The target is an acyl carrier protein from Actinomycetes. The site is a mostly helical surface that mixes hydrophobic and charged side chains, and the binder is a 94-residue helical minibinder. All structures and binding effects here were computed rather than measured, so they could be mistaken.

Target sequence: MSLTTEQLIADVADVLYIEPKEIDYELSLRDQGMDSVRLMDLVERWRTAGLDRIDFITLAEDSRLAHWIEVVEKLQAGEEVAS

Starting binder: SPARARRRARAERQVRFALDEFDAMSDRDLRRFVSIEVPGAGLTPRTSRADIIRTWLAYFLSLLAAGVEPGSPEDRSLRHQIRVVRGLLARAEA

Predicted complex (target, then binder):
Amino acid sequence: MSLTTEQLIADVADVLYIEPKEIDYELSLRDQGMDSVRLMDLVERWRTAGLDRIDFITLAEDSRLAHWIEVVEKLQAGEEVAS
Amino acid sequence: SPARARRRARAERQVRFALDEFDAMSDRDLRRFVSIEVPGAGLTPRTSRADIIRTWLAYFLSLLAAGVEPGSPEDRSLRHQIRVVRGLLARAEA
Repeated sequence: MSLTTEQLIADVADVLYIEPKEIDYELSLRDQGMDSVRLMDLVERWRTAGLDRIDFITLAEDSRLAHWIEVVEKLQAGEEVAS
Repeated sequence: SPARARRRARAERQVRFALDEFDAMSDRDLRRFVSIEVPGAGLTPRTSRADIIRTWLAYFLSLLAAGVEPGSPEDRSLRHQIRVVRGLLARAEA
């Protein structure tokens, strides 16, 4: 199963109560209203959507949306290896 | 009411999920994360796991004491975070 970049952006906007176009991709999401509870909500959603290996610490250490997009893209590329 | 019970159950699942995730972190990883969350925490490799968590809890309690609008999304988020960190501290002290 996959999470599209569009859906990822929409999920982030949803937990922040803003529109997707309002997100600054290079500014830390912590400066845009993200906190650990909202981040855990996203991690739970994305694991339920099939990203079982998504790592909370990796997202927290660099909370730019541009970085999160890269992380998710890499995880989804790796999930095709399973038999 | 059934709706209120469902919202409470979801909130409790989110707290338990977060608690389990933090409890699974190594001392090193938890220190790294709390250093991000708490400006100027001053945590070192010698800081015990319990003291890392106490530092985190103290920060959240200071935010609560500084005044958050009751019932706001910020108030609910802060209360959820405090519940997680209190649970984590209890596990570390056991």

The first trial was Q81L, in the binder's helix 4, where glutamine hydrogen-bonded to target S36 and lay against V37. With this mutation, the binder was expected to bind about as tightly, so the starting sequence remained the working design. Leucine touched both residues, and its nonpolar contact may have offset the lost hydrogen bond.

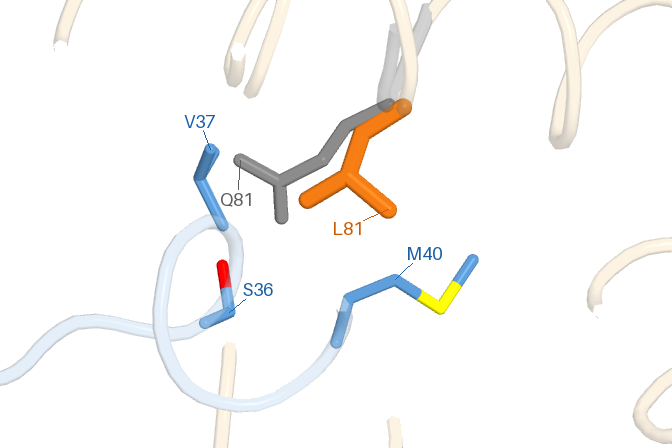
Q81L near target S36, V37 and M40, with the old side chain gray, the new one orange and target residues blue. Here and below, any dashes link polar atoms that lie close in one sampled model; a bond that most other predictions lack is treated as absent in the text.

Next came E21F in helix 1, replacing a glutamate that touched target M40 and formed a salt bridge with R47. This seemed to leave predicted affinity about where it was, and it was not kept. The ring reached target M40, V43 and F56, apparently an even trade for the ion pair.

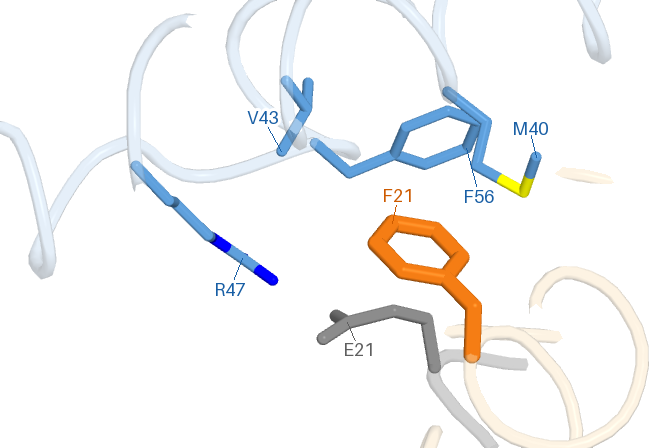
E21F with target M40, V43, R47 and F56.

E21Q changed the same glutamate to its amide. I'd call it a predicted winner, and it entered the working design. Q21 still touched target M40 without the salt bridge, while binder Q14 gained a hydrogen bond to target D41. Shedding negative charge near target D41 and E44 may have helped, though phenylalanine did that too, so glutamine's size or polarity probably mattered as well.

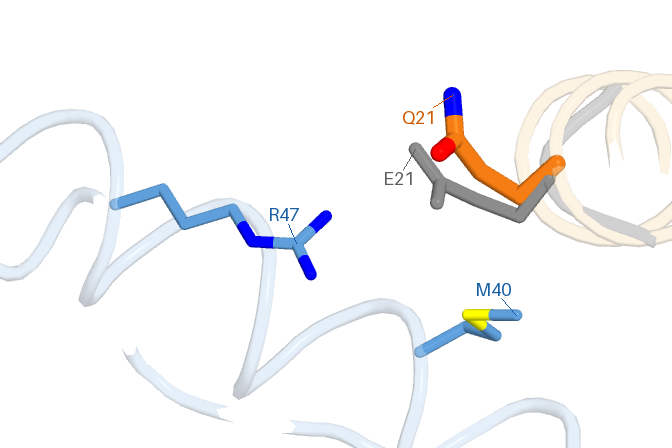
E21Q with target M40 and R47.

F22Y added a hydroxyl to a helix 1 ring that sat against target S36, M40 and F56. The variant was modelled to bind less strongly than the working design and was dropped. Tyrosine retained M40 and F56 but lost S36, suggesting that this largely hydrophobic spot had little use for a polar tip.

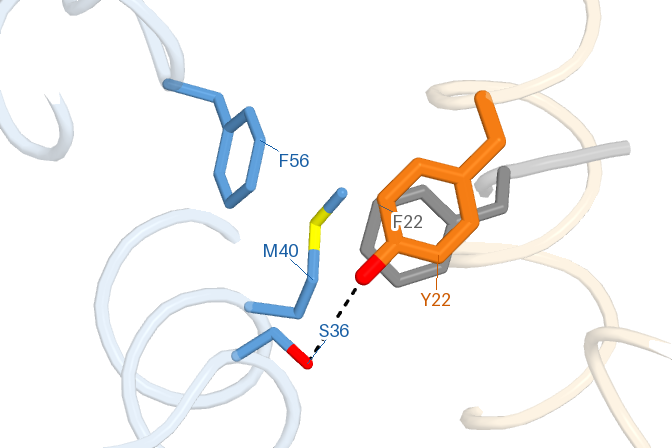
F22Y with target S36, M40 and F56.

As for F17L, which shrank a helix 1 residue touching target M40 and E44, the binder ended up with far better predicted binding, and the mutation was carried forward. Leucine kept the E44 contact, and binder Q21 gained a hydrogen bond to that glutamate. Perhaps the smaller side chain let the helix settle more comfortably.

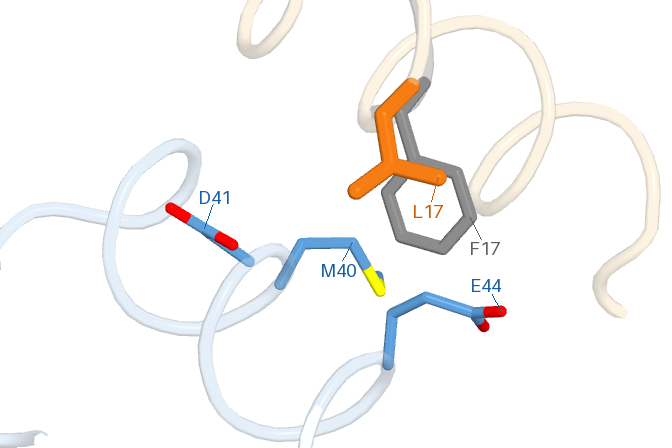
F17L with target M40, D41 and E44.

Q14Y, also in helix 1, replaced the glutamine that touched and hydrogen-bonded to target D41. With tyrosine there, the binder was expected to bind far less tightly, so glutamine stayed. Y14 bonded to both D41 and R45 of the target, so the contacts don't explain the loss. The rigid ring may have fitted poorly among these charges.

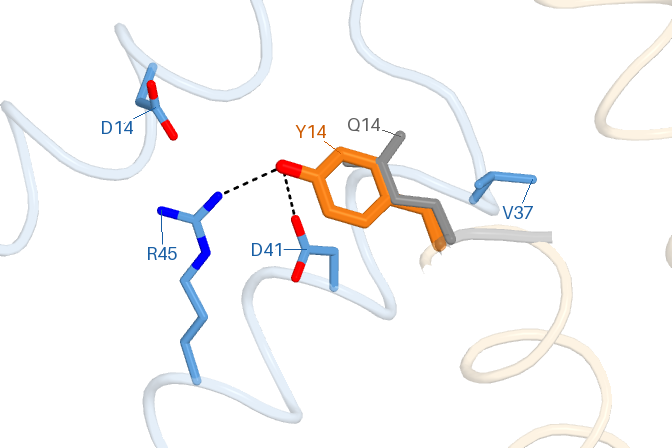
Q14Y with target D14, V37, D41 and R45.

I53V trimmed a helix 3 residue that had no consistent contact with the target. Computed affinity appeared essentially unchanged, and the mutation was set aside. Valine also stayed out of reach, and the contacts gained and lost elsewhere seemingly balanced out.

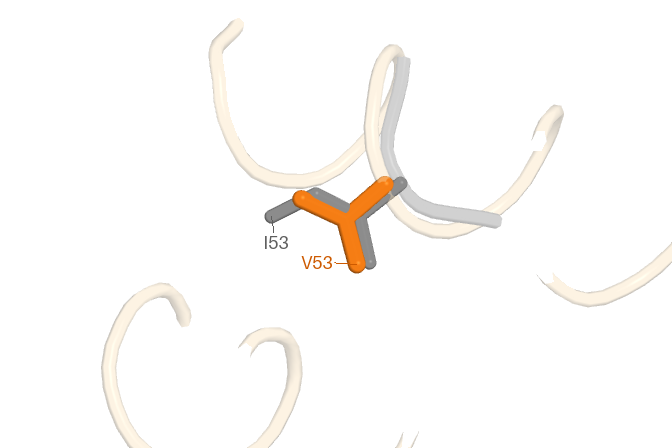
I53V, with no target residue close enough to draw.

F22L swapped an aliphatic side chain for the ring lying against target S36, M40 and F56. I'd call this a loser for predicted binding, and F22 stayed. Leucine reached only M40. Taken with the tyrosine result, that suggests the position needed both the reach of a ring and a nonpolar edge.

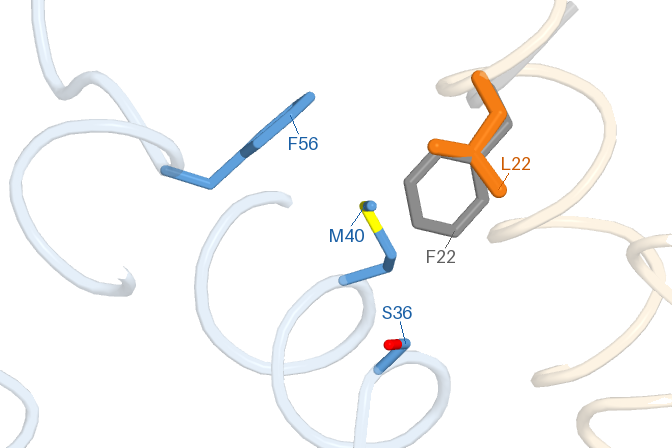
F22L with target S36, M40 and F56.

S62D put a negative charge on helix 3, where serine had no lasting target contact. The variant was predicted to bind about as strongly as the working design and was not adopted. Aspartate made no steady contact either, and was presumably too remote to matter.

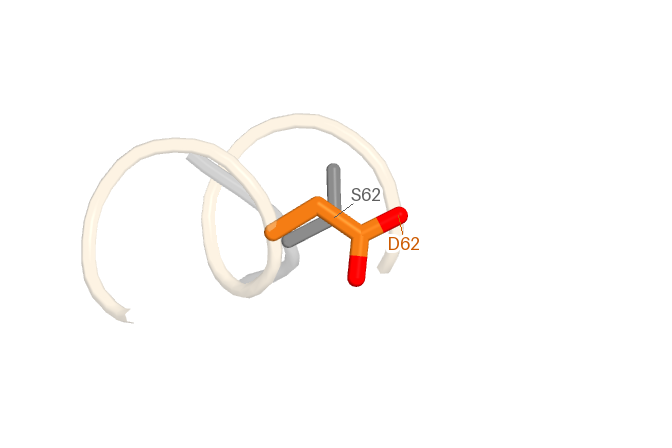
S62D, with no target residue close enough to draw.

In the case of H80S, the helix 4 histidine had only grazed target V37. Modelled binding ended up about as good as before, and histidine stayed. Serine grazed V37 too, so the imidazole was probably contributing little.

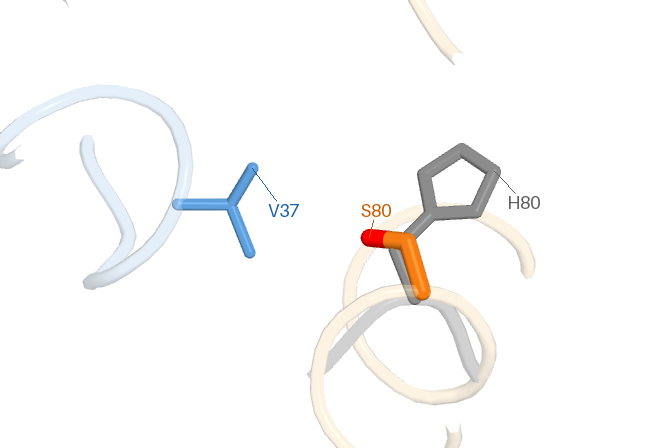
H80S with target V37.

F60Y added a hydroxyl to a helix 3 ring that made no regular contact with the target. With it, the binder was expected to bind more tightly, and it joined E21Q and F17L in the working design. Y60 just brushed target S36. A polar tip could suit a neighboring serine, but no new hydrogen bond appeared, so the cause is uncertain.

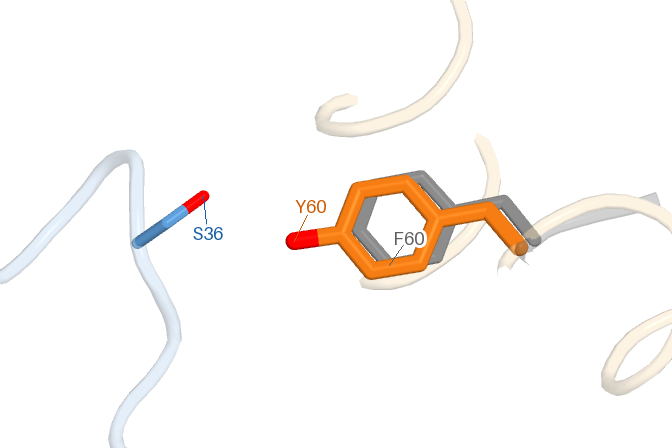
F60Y with target S36.

H80V returned to the histidine at the fringe of target V37. It would seem that this left predicted affinity much where it was, and it was not kept. Both V80 and binder V84 now rested against V37, yet the extra hydrophobic contact brought no evident benefit.

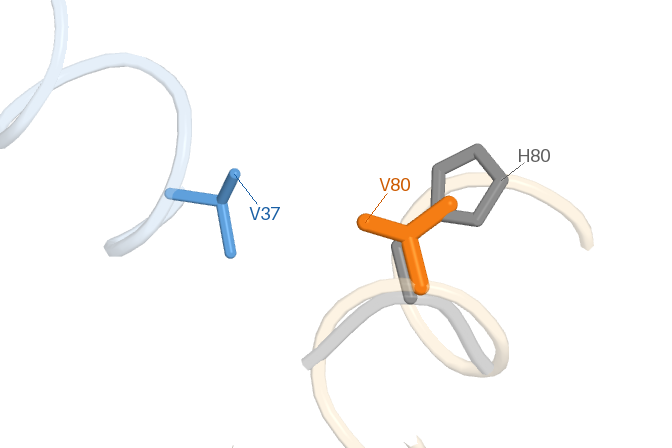
H80V with target V37.

I36Y, in the binder's helix 2, replaced an isoleucine nestled against target A60 and E61. I'd count it as a predicted loss for binding, and isoleucine stayed. Tyrosine kept both contacts and hydrogen-bonded to the A60 backbone, but binder F33 lost touch with target S36. The larger ring may have disturbed the neighboring packing.

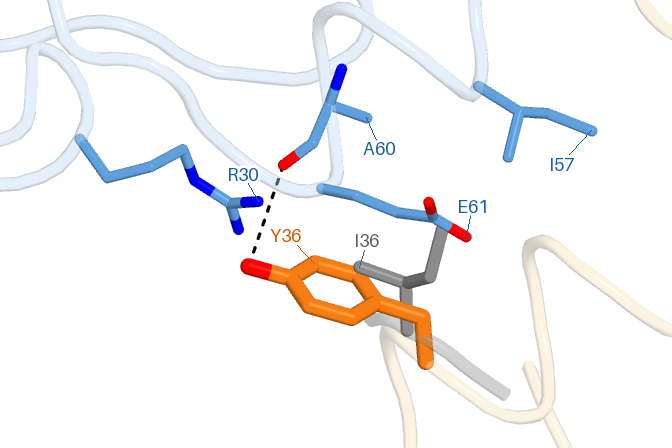
I36Y with target R30, I57, A60 and E61.

V84I lengthened a helix 4 valine that only skimmed target V37. The variant was computed to bind far less strongly than the working design and was discarded. Isoleucine made fuller contact with V37, which hardly explains such a drop, although the added methylene may have crowded the two helices.

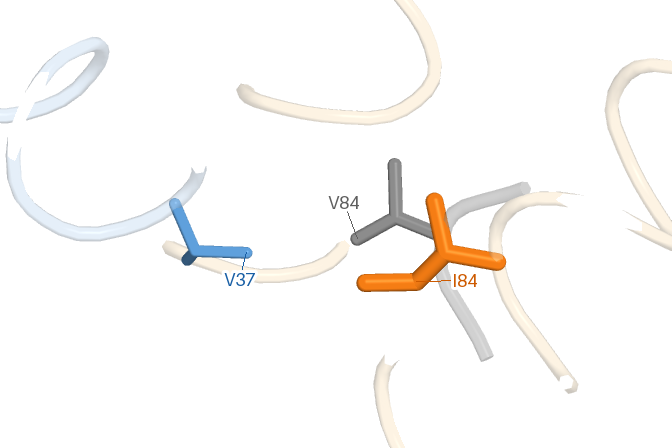
V84I with target V37.

As for A18E, it replaced a helix 1 alanine tucked against target V37 and M40. Predicted binding ended up far worse, and alanine stayed. The variant could not be placed reliably on the target, so its contacts are unknown. A long, charged side chain probably suited neither that tight hydrophobic space nor the nearby target D41.

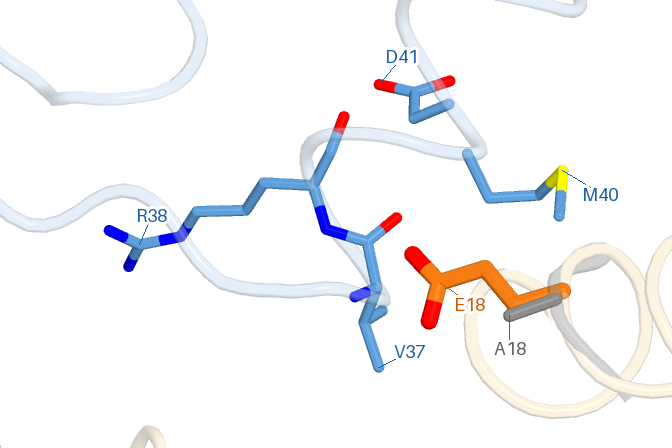
A18E laid onto the earlier design's pose, with target V37, R38, M40 and D41.

R32Y changed a helix 2 arginine that by then only lightly touched target I57 and E61. With tyrosine, the binder was expected to bind about as tightly, so arginine remained. Y32 lay against both residues and hydrogen-bonded to E61. However, binder F33 lost target I57 and binder I36 lost target A60, which may have cancelled any gain.

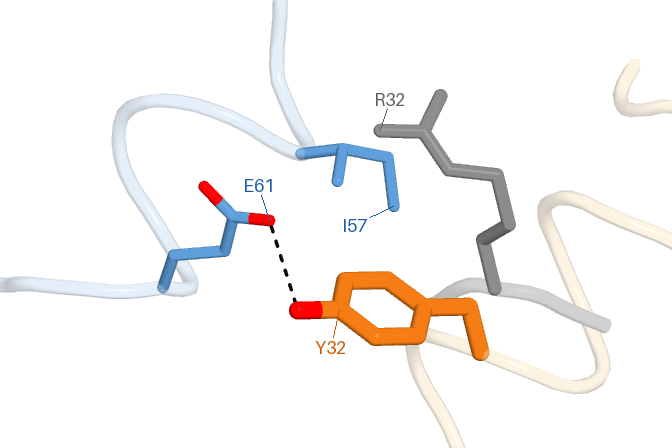
R32Y with target I57 and E61.

V84F put a ring where the binder's valine skimmed target V37. This appeared to leave computed affinity much lower, and valine stayed. Phenylalanine pressed against V37, while hydrogen bonds from binder S77 to target D35 and from binder Q81 to the target S36 backbone disappeared. As with isoleucine, extra bulk may have kept helix 4 from seating properly.

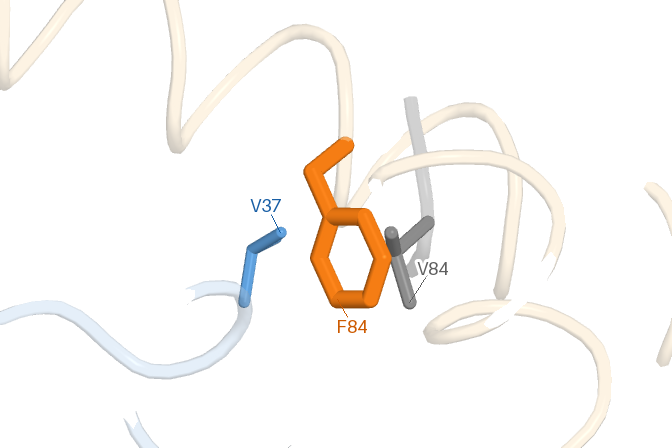
V84F with target V37.

I36E introduced a carboxylate in place of the binder isoleucine touching target A60 and E61. I'd call it a heavy loser for predicted binding, and it was dropped. Glutamate held no steady target contact, and binder F33 lost target I57. Repulsion from E61 and the loss of nonpolar packing are the likely reasons.

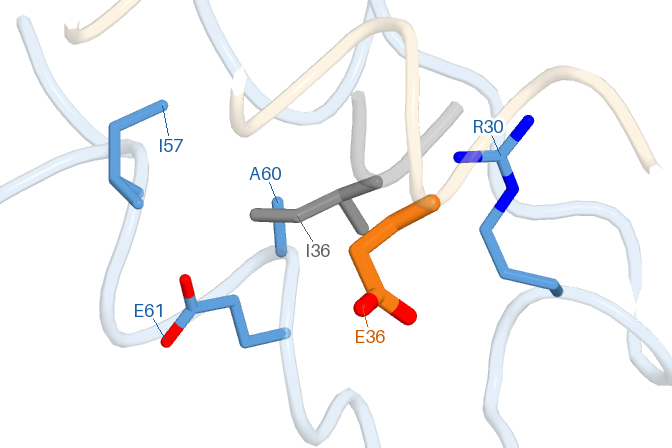
I36E with target R30, I57, A60 and E61.

The best design overall carried F17L, E21Q and F60Y. It was predicted to bind far better than the starting binder, with a confidently modelled interface.

Final binder: SPARARRRARAERQVRLALDQFDAMSDRDLRRFVSIEVPGAGLTPRTSRADIIRTWLAYYLSLLAAGVEPGSPEDRSLRHQIRVVRGLLARAEA

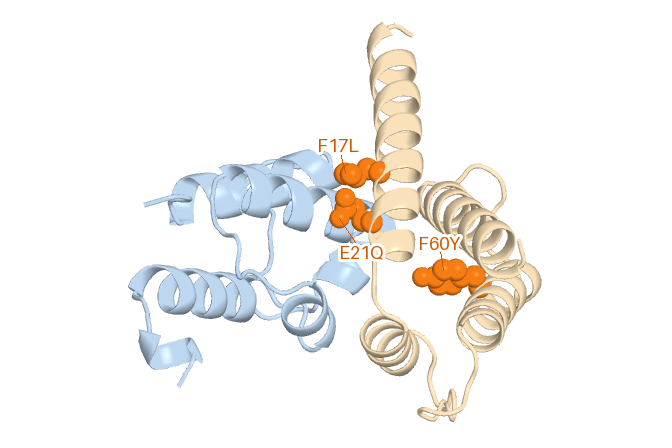
The final complex, with the target pale blue, the binder pale orange and the side chains that differ from the start as orange spheres.

For this target, the predictions favor a closely fitted hydrophobic center. Binder A18 sat against target V37 and M40, and binder F22 against M40 and F56. Position 18 likely needs to stay small and uncharged, while position 22 preferred phenylalanine to tyrosine or leucine. Binder I36, a branched nonpolar residue, suited target A60 and E61. Binder M25 on target F56, and binder F33 on S36, F56, I57 and A60, completed this surface but were never varied.

Along target M40, D41 and E44, the predictions favor medium-sized, uncharged side chains over rings: glutamine at binder positions 14 and 21, and leucine at 17. They also favor tyrosine at binder position 60, near target S36. The polar rim included salt bridges from binder R10 and E37 to target D14 and R30, respectively, and hydrogen bonds from binder S77 and Q81 to target D35 and S36. Of those four binder residues only Q81 was tested, and it tolerated leucine. Binder positions 32, 53, 62 and 80 also accepted the substitutions tried.

The changes to avoid, going by the predictions, are glutamate at binder positions 18 and 36, tyrosine at 14, 22 and 36, and anything bulkier than valine at 84. Extra contacts alone were a poor guide, since several larger side chains touched more of the target while predicted binding fell.